Designing a minibinder against a DUF4180 domain-containing protein

The target is a DUF4180 domain-containing protein from Bosea sp. CRIB-10, possibly one domain of it: MDSAMLEIAGRRVLICASAGTVLAKPGDANDFLAEAWAQEADMLAIPSERLGEDFFDLRSGLAGEVGQKFANYRMPLAIIGDLAQWTARSCAFRDYVREANAGSSLWFVADCAELVAKVSARRN

The starting binder has 78 residues: SEEEEMEELIEEIKRLLEELIEEAERNGDEELKEDAESHIEIFKKLMSRGSIKAFEKLLSVLREALRMVREARRKGRR

In silico complex, binder last:
Amino acid sequence: MDSAMLEIAGRRVLICASAGTVLAKPGDANDFLAEAWAQEADMLAIPSERLGEDFFDLRSGLAGEVGQKFANYRMPLAIIGDLAQWTARSCAFRDYVREANAGSSLWFVADCAELVAKVSARRN
Amino acid sequence: SEEEEMEELIEEIKRLLEELIEEAERNGDEELKEDAESHIEIFKKLMSRGSIKAFEKLLSVLREALRMVREARRKGRR
């Protein structure tokens, strides 16, 4: 429920609280970015409960816009949560998740343990 | 002091934000305008809780943005 700061392999990873303002449009990302910077995070992790349905619909463009904004501010982003309902319904979204997870700027992980493992494996 | 250092960072950020907005308006660059508006919103949120490190990061982003705008203008891309 509450936010947490983890130190993983020398990186400060801020995990947002599960309850709070929902990111439903690109401008909503500014609150998340400001909080991450105010807390001096090296990476931000957002629980999927904090994201509006459009984030998971690639036709909306929201995931792409949010991802680009975080990249512009040099803040790596992870989404934490069970995505089965969206990956089961959309091959495009499933492929997007696979491509994102192969990179270094946006990750989709099921839980905190997976986040820790992935951050530890990609030190840069 | 930290207070003086923070005030200097804040004033420089304000100056660069003004320059970005002026460039966006001069060139009719809607994307740059939207980016500048996002930078301003983040700056305002940091004013109540930001650290020197947070303001330094924002300043770095702004300097890079302006460097790119100035380089494009020098090459005649408007």

The site comprises target residues N30, D31, L33, A34, E35, W37, A38, Q39, K69, N72 and Y73 in helices, and E40, R74 and M75 in loops. The binder meets it with its second and third helices and the loop between them. All structures here are models, and every effect on binding is predicted from them rather than measured. Each candidate edits the reference, the best design so far, which at first is the starting binder.

What happens with K45->R and L46->P in the binder's second helix?

Result: Computed binding goes down sharply. K45 forms a salt bridge with target D31 and L46 rests on target W37 and A38, but the candidate cannot be placed reliably. Proline disrupts helices, making it the likelier culprit, though the edits are not separated.

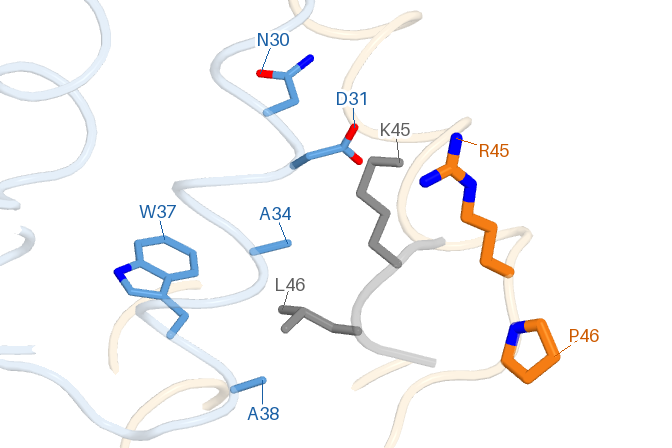
K45->R and L46->P, laid onto the reference pose near target D31, W37 and A38, with old side chains gray, new ones orange and target residues blue. The close-ups each come from a single predicted structure, whose polar contacts are dashed; the discussion ignores those that don't recur across predictions.

What about K45->E and L46->R at the same positions?

Result: Again computed binding falls steeply, with no trustworthy pose. Glutamate would face the like charge of target D31, and arginine would bring charge to a nonpolar patch. Either could be responsible.

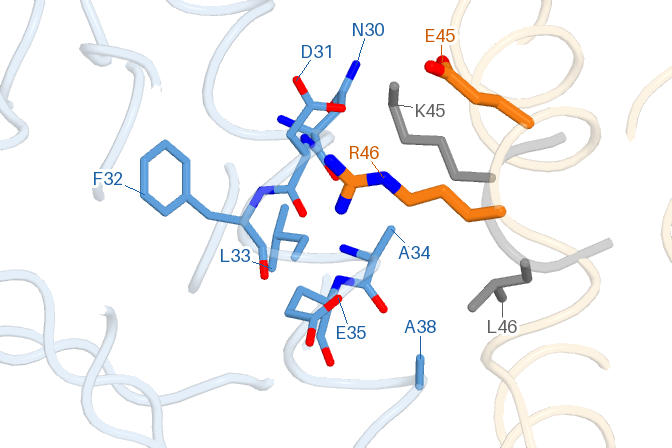
K45->E and L46->R, laid onto the reference pose near target D31, A34 and A38.

How do H39->S and E41->Q, also in the second helix, fare?

Result: Computed binding goes up, and this candidate becomes the reference. Q41 keeps the hydrogen bond to target N30 without placing a negative charge beside target D31. S39 gives up histidine's packing on target Y73 but keeps a hydrogen bond to it and adds one involving backbone. Binder I42 also reaches target A34. Charge relief and the closer polar fit may both contribute.

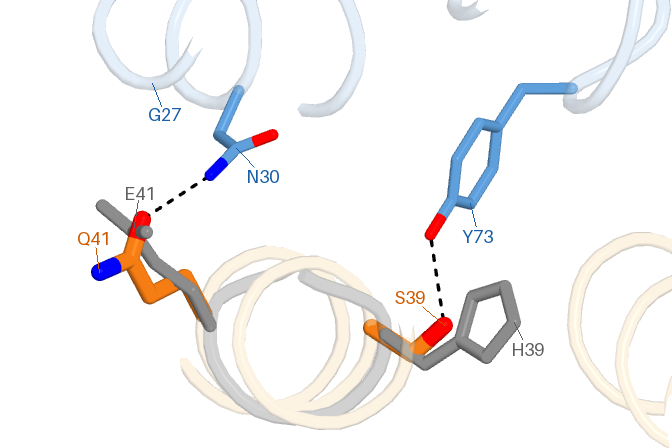
H39->S and E41->Q with target N30 and Y73.

What does the binder edit L46->M do alone?

Result: Computed binding goes down. Leucine touches target W37 and A38, whereas methionine keeps only W37. The branched side chain seems to fill this patch better than the flexible one.

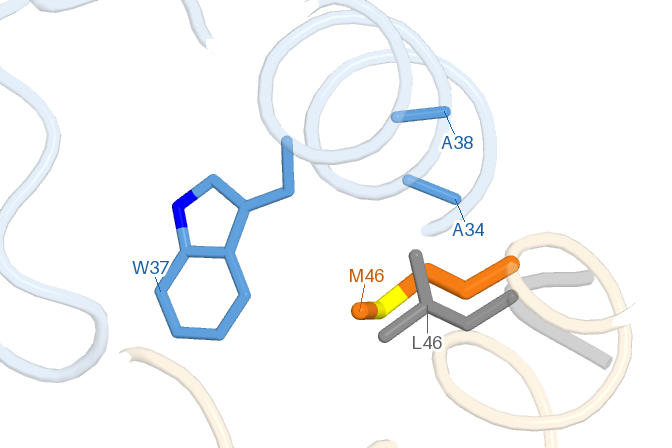
L46->M with target A34, W37 and A38.

What follows from E64->D in the binder's third helix?

Result: Computed binding holds level, and the reference stays. E64 has no lasting contact, while D64 forms a salt bridge with target R74. An ion pair at the edge may gain little over being surrounded by water.

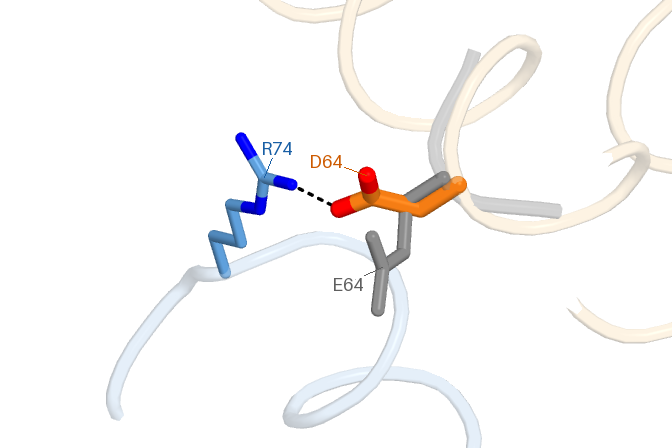
E64->D with target R74.

How does L58->W, in that same helix, turn out?

Result: There is a large drop in computed binding. L58 lies against target W37, and with tryptophan no dependable pose emerges. The double ring is probably too bulky here.

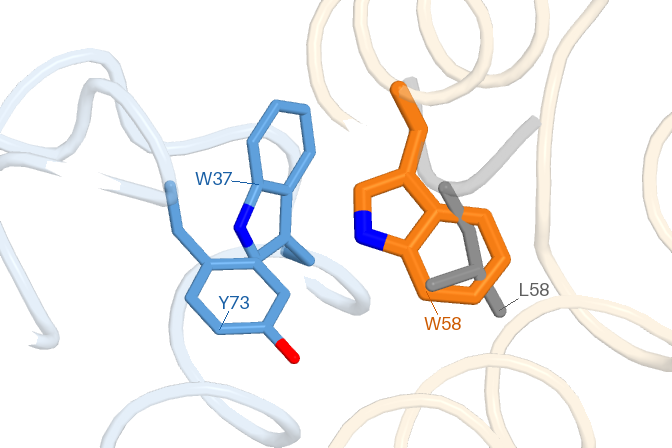
L58->W with target W37 and Y73.

What comes of S38->E and I42->V in the second helix?

Result: Computed binding goes far down. E38 trades serine's hydrogen bonds to target N30 and K69 for a salt bridge and packing with K69. V42 still touches target L33, W37 and Y73, but exchanges A34 for N30. Binder Q41 and S51 lose their hydrogen bonds to target N30 and E40, and binder V61 leaves target W37. A longer acid or a smaller core residue may be shifting the whole fit.

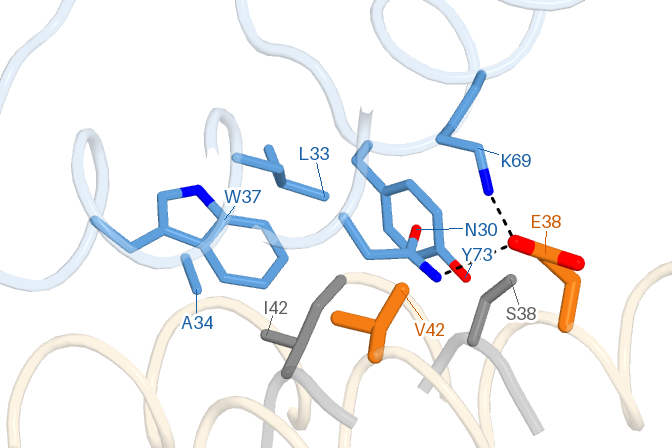
S38->E and I42->V with target N30, L33, W37, K69 and Y73.

And K57->Y in the third helix?

Result: Computed binding drops heavily. K57 lies along target W37, while the tyrosine version finds no convincing placement. A rigid ring may not fit where a flexible chain does, and the positive charge is gone too.

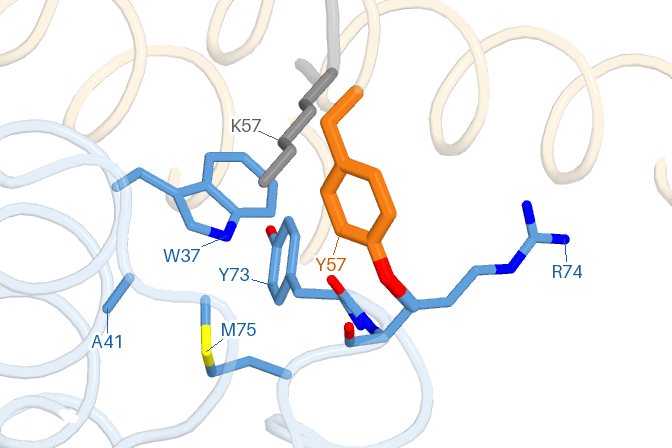
K57->Y with target W37, Y73, R74 and M75.

What if the binder takes S38->D together with L58->W?

Result: The candidate's computed binding is far lower. No reliable pose shows what replaces the bonds from S38 to target N30 and K69, or the packing of L58 on target W37. Since L58->W does this alone, we learn little about the aspartate.

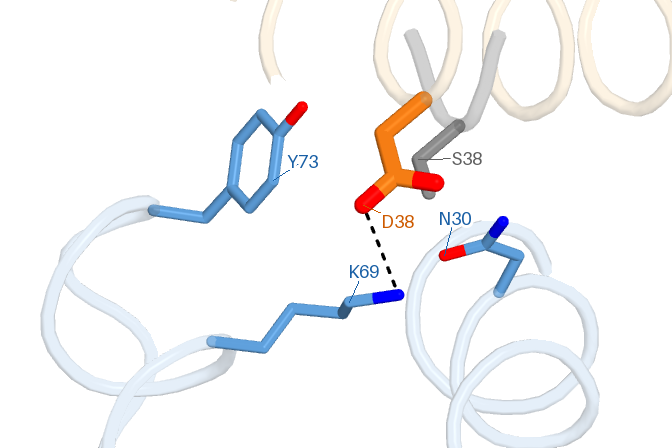
S38->D with target N30, K69 and Y73.

How does the third helix respond to V61->L?

Result: Computed binding is about the same, so the edit is not kept. Both side chains sit against target W37 and Y73, suggesting room for either branched hydrophobic residue.

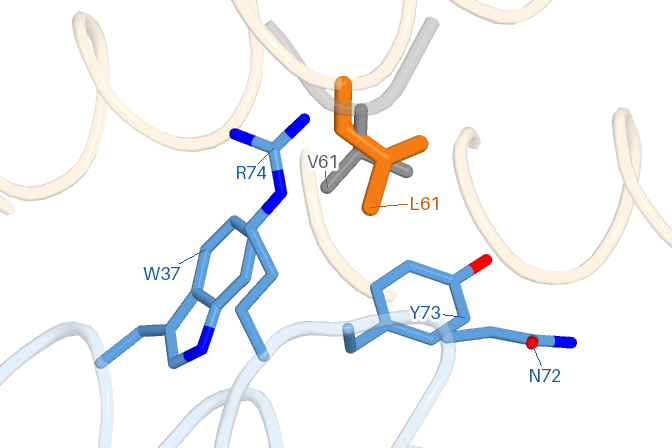
V61->L with target W37, Y73 and R74.

What about L59->K, along the same helix?

Result: Up goes computed binding, giving a new reference. Neither side chain makes steady contact with the target. Elsewhere, binder A54 now touches target E40 and binder K57 bonds to the backbone of target R74, while binder Q41, L46 and R49 lose links to target N30, A38 and E35, respectively. These exchanges do not clearly explain the gain, which may be an indirect effect on how the helices sit.

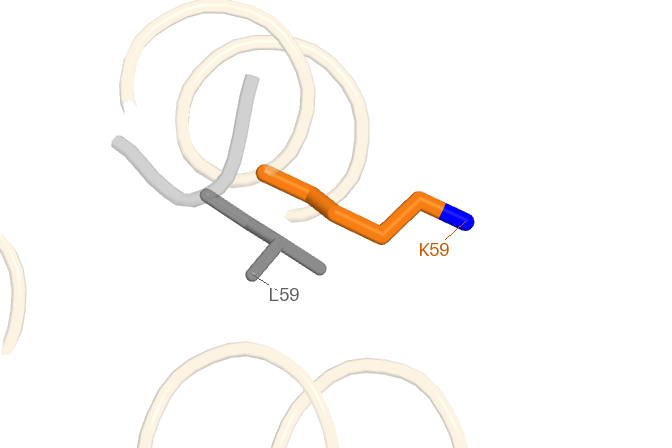
L59->K, with no target residue near enough to draw.

What do the binder edits L58->W and V61->L do together?

Result: Computed binding goes down by a wide margin. W58 adds target Y73 to the W37 contact, and L61 keeps valine's partners. However, binder D35 and S38 lose their contacts with target Y73, and S38 its bond to target N30, despite some gains further along the second helix. Because V61->L alone was neutral, the tryptophan is the likely cause, perhaps by displacing that helix.

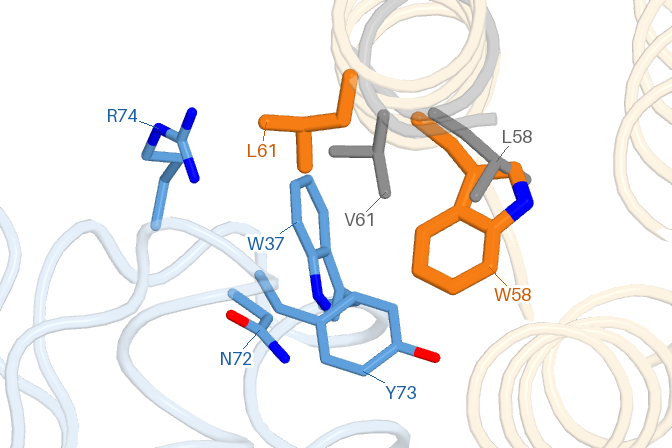
L58->W and V61->L with target W37, Y73 and R74.

What is the effect of D29->S in a binder loop and K75->R in the third helix?

Result: Computed binding hardly moves, and the reference stands. Neither position engages the target before or after, which fits the lack of effect.

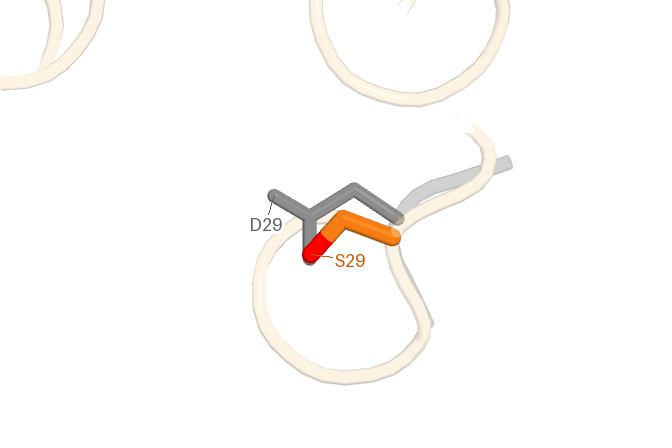
D29->S, with no target residue near enough to draw.

How does the binder fare with S38->D in the second helix and A54->V in the third?

Result: Computed binding goes up, and both edits enter the reference. D38 loses serine's packing on target Y73, but keeps the hydrogen bond to target N30 and forms a salt bridge with target K69. V54 retains alanine's contact with target E40 and also reaches target W37. Binder K45 regains its salt bridge with target D31, although binder I42 leaves target W37. A short acid and a little more nonpolar bulk both look suitable, but their shares cannot be separated.

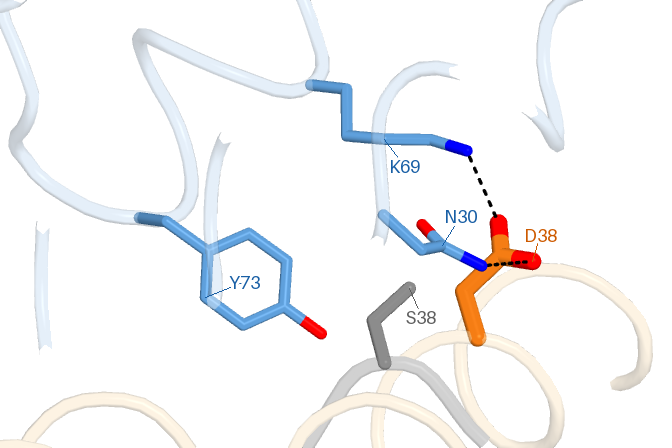
S38->D with target N30, K69 and Y73.

What happens with Q41->D in the second helix and S51->R in the following loop?

Result: Computed binding is essentially unchanged, and neither edit is kept. D41 preserves the hydrogen bond to target N30, and R51 replaces a hydrogen bond to target E40 with a salt bridge. Binder D38 and I42 lose some packing. The effects may cancel, or each may be small.

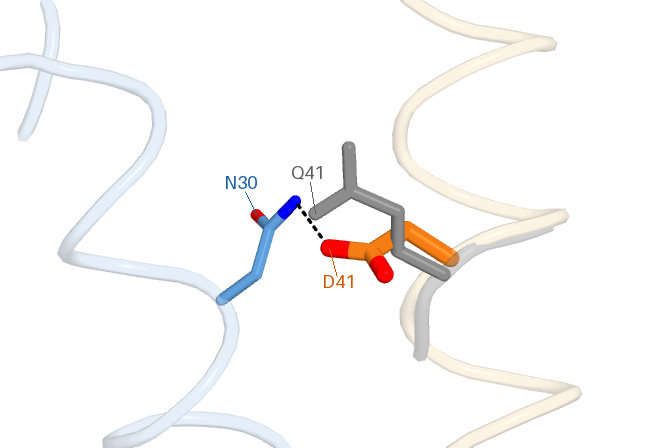
Q41->D with target N30.

What about the binder edits D38->S and K57->R?

Result: This pair takes computed binding down. S38 keeps only a hydrogen bond to target K69, losing the salt bridge and the contacts with target N30. R57 lies on target W37 as lysine does. This points toward the aspartate's value, though arginine could share in the loss.

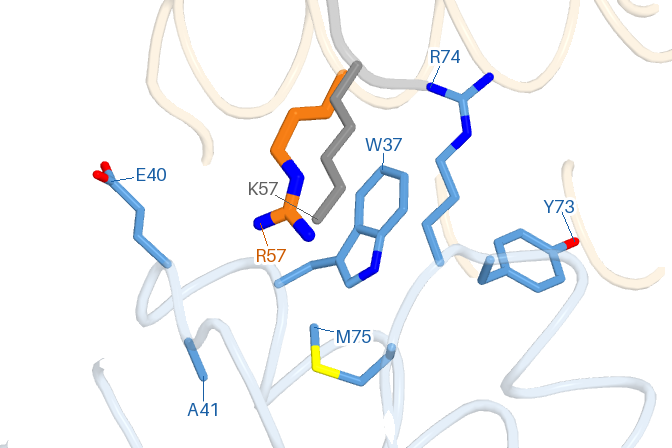
K57->R with target W37, E40, Y73 and R74.

How do L58->W and V61->L behave on the present reference?

Result: Computed binding goes down sharply. W58 touches target W37 and Y73, while L61 loses valine's contacts with target W37 and R74 and meets Y73 instead. Binder K57 gains a salt bridge with target D42, but binder K53 loses one with target E40. Crowding by the tryptophan again seems likely.

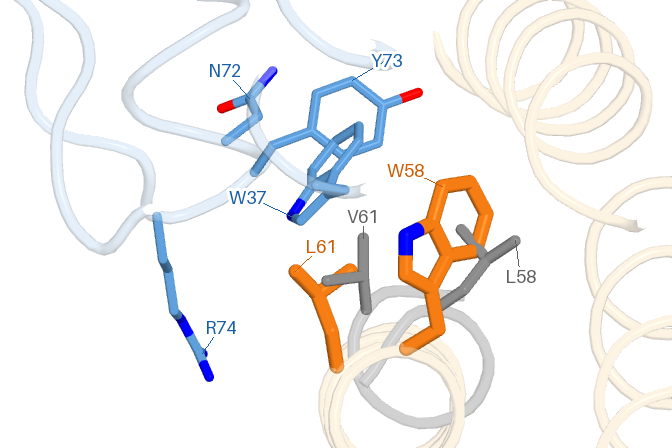
L58->W and V61->L with target W37, Y73 and R74.

The best design overall carries S38->D, H39->S, E41->Q, A54->V and L59->K. Its computed binding is far above that of the start, and its interface is modelled with confidence.

Its sequence is: SEEEEMEELIEEIKRLLEELIEEAERNGDEELKEDAEDSIQIFKKLMSRGSIKVFEKLKSVLREALRMVREARRKGRR

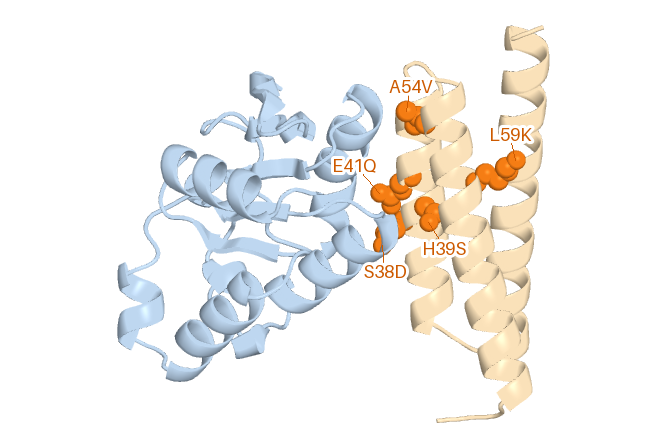
The final complex, with the target pale blue, the binder pale orange and side chains that differ from the start as orange spheres.

The predictions favor a nonpolar center of moderate size. Binder L46, V54, L58, V61 and the chain of K57 surround target W37, while binder I42 covers target L33, A34 and Y73. Position 46 prefers leucine to methionine, and position 61 accepts valine or leucine. Avoid tryptophan at 58 and tyrosine at 57. Proline or arginine at 46 and valine at 42 are also suspect, though each was tried only with another edit.

Around that center, the predictions favor matched polar partners: binder D38 for target N30 and K69, binder S39 for target Y73, and a hydrogen-bonding residue such as binder Q41 for target N30. Binder K45, R49 and K53 pair with target D31, E35 and E40, and binder S51 and S60 bond to target E40 and R74. Lysine is favored over leucine at binder position 59, even without direct contact. New salt bridges at the rim bring no evident gain in computed binding, so preserve the fit around target W37 and Y73 first.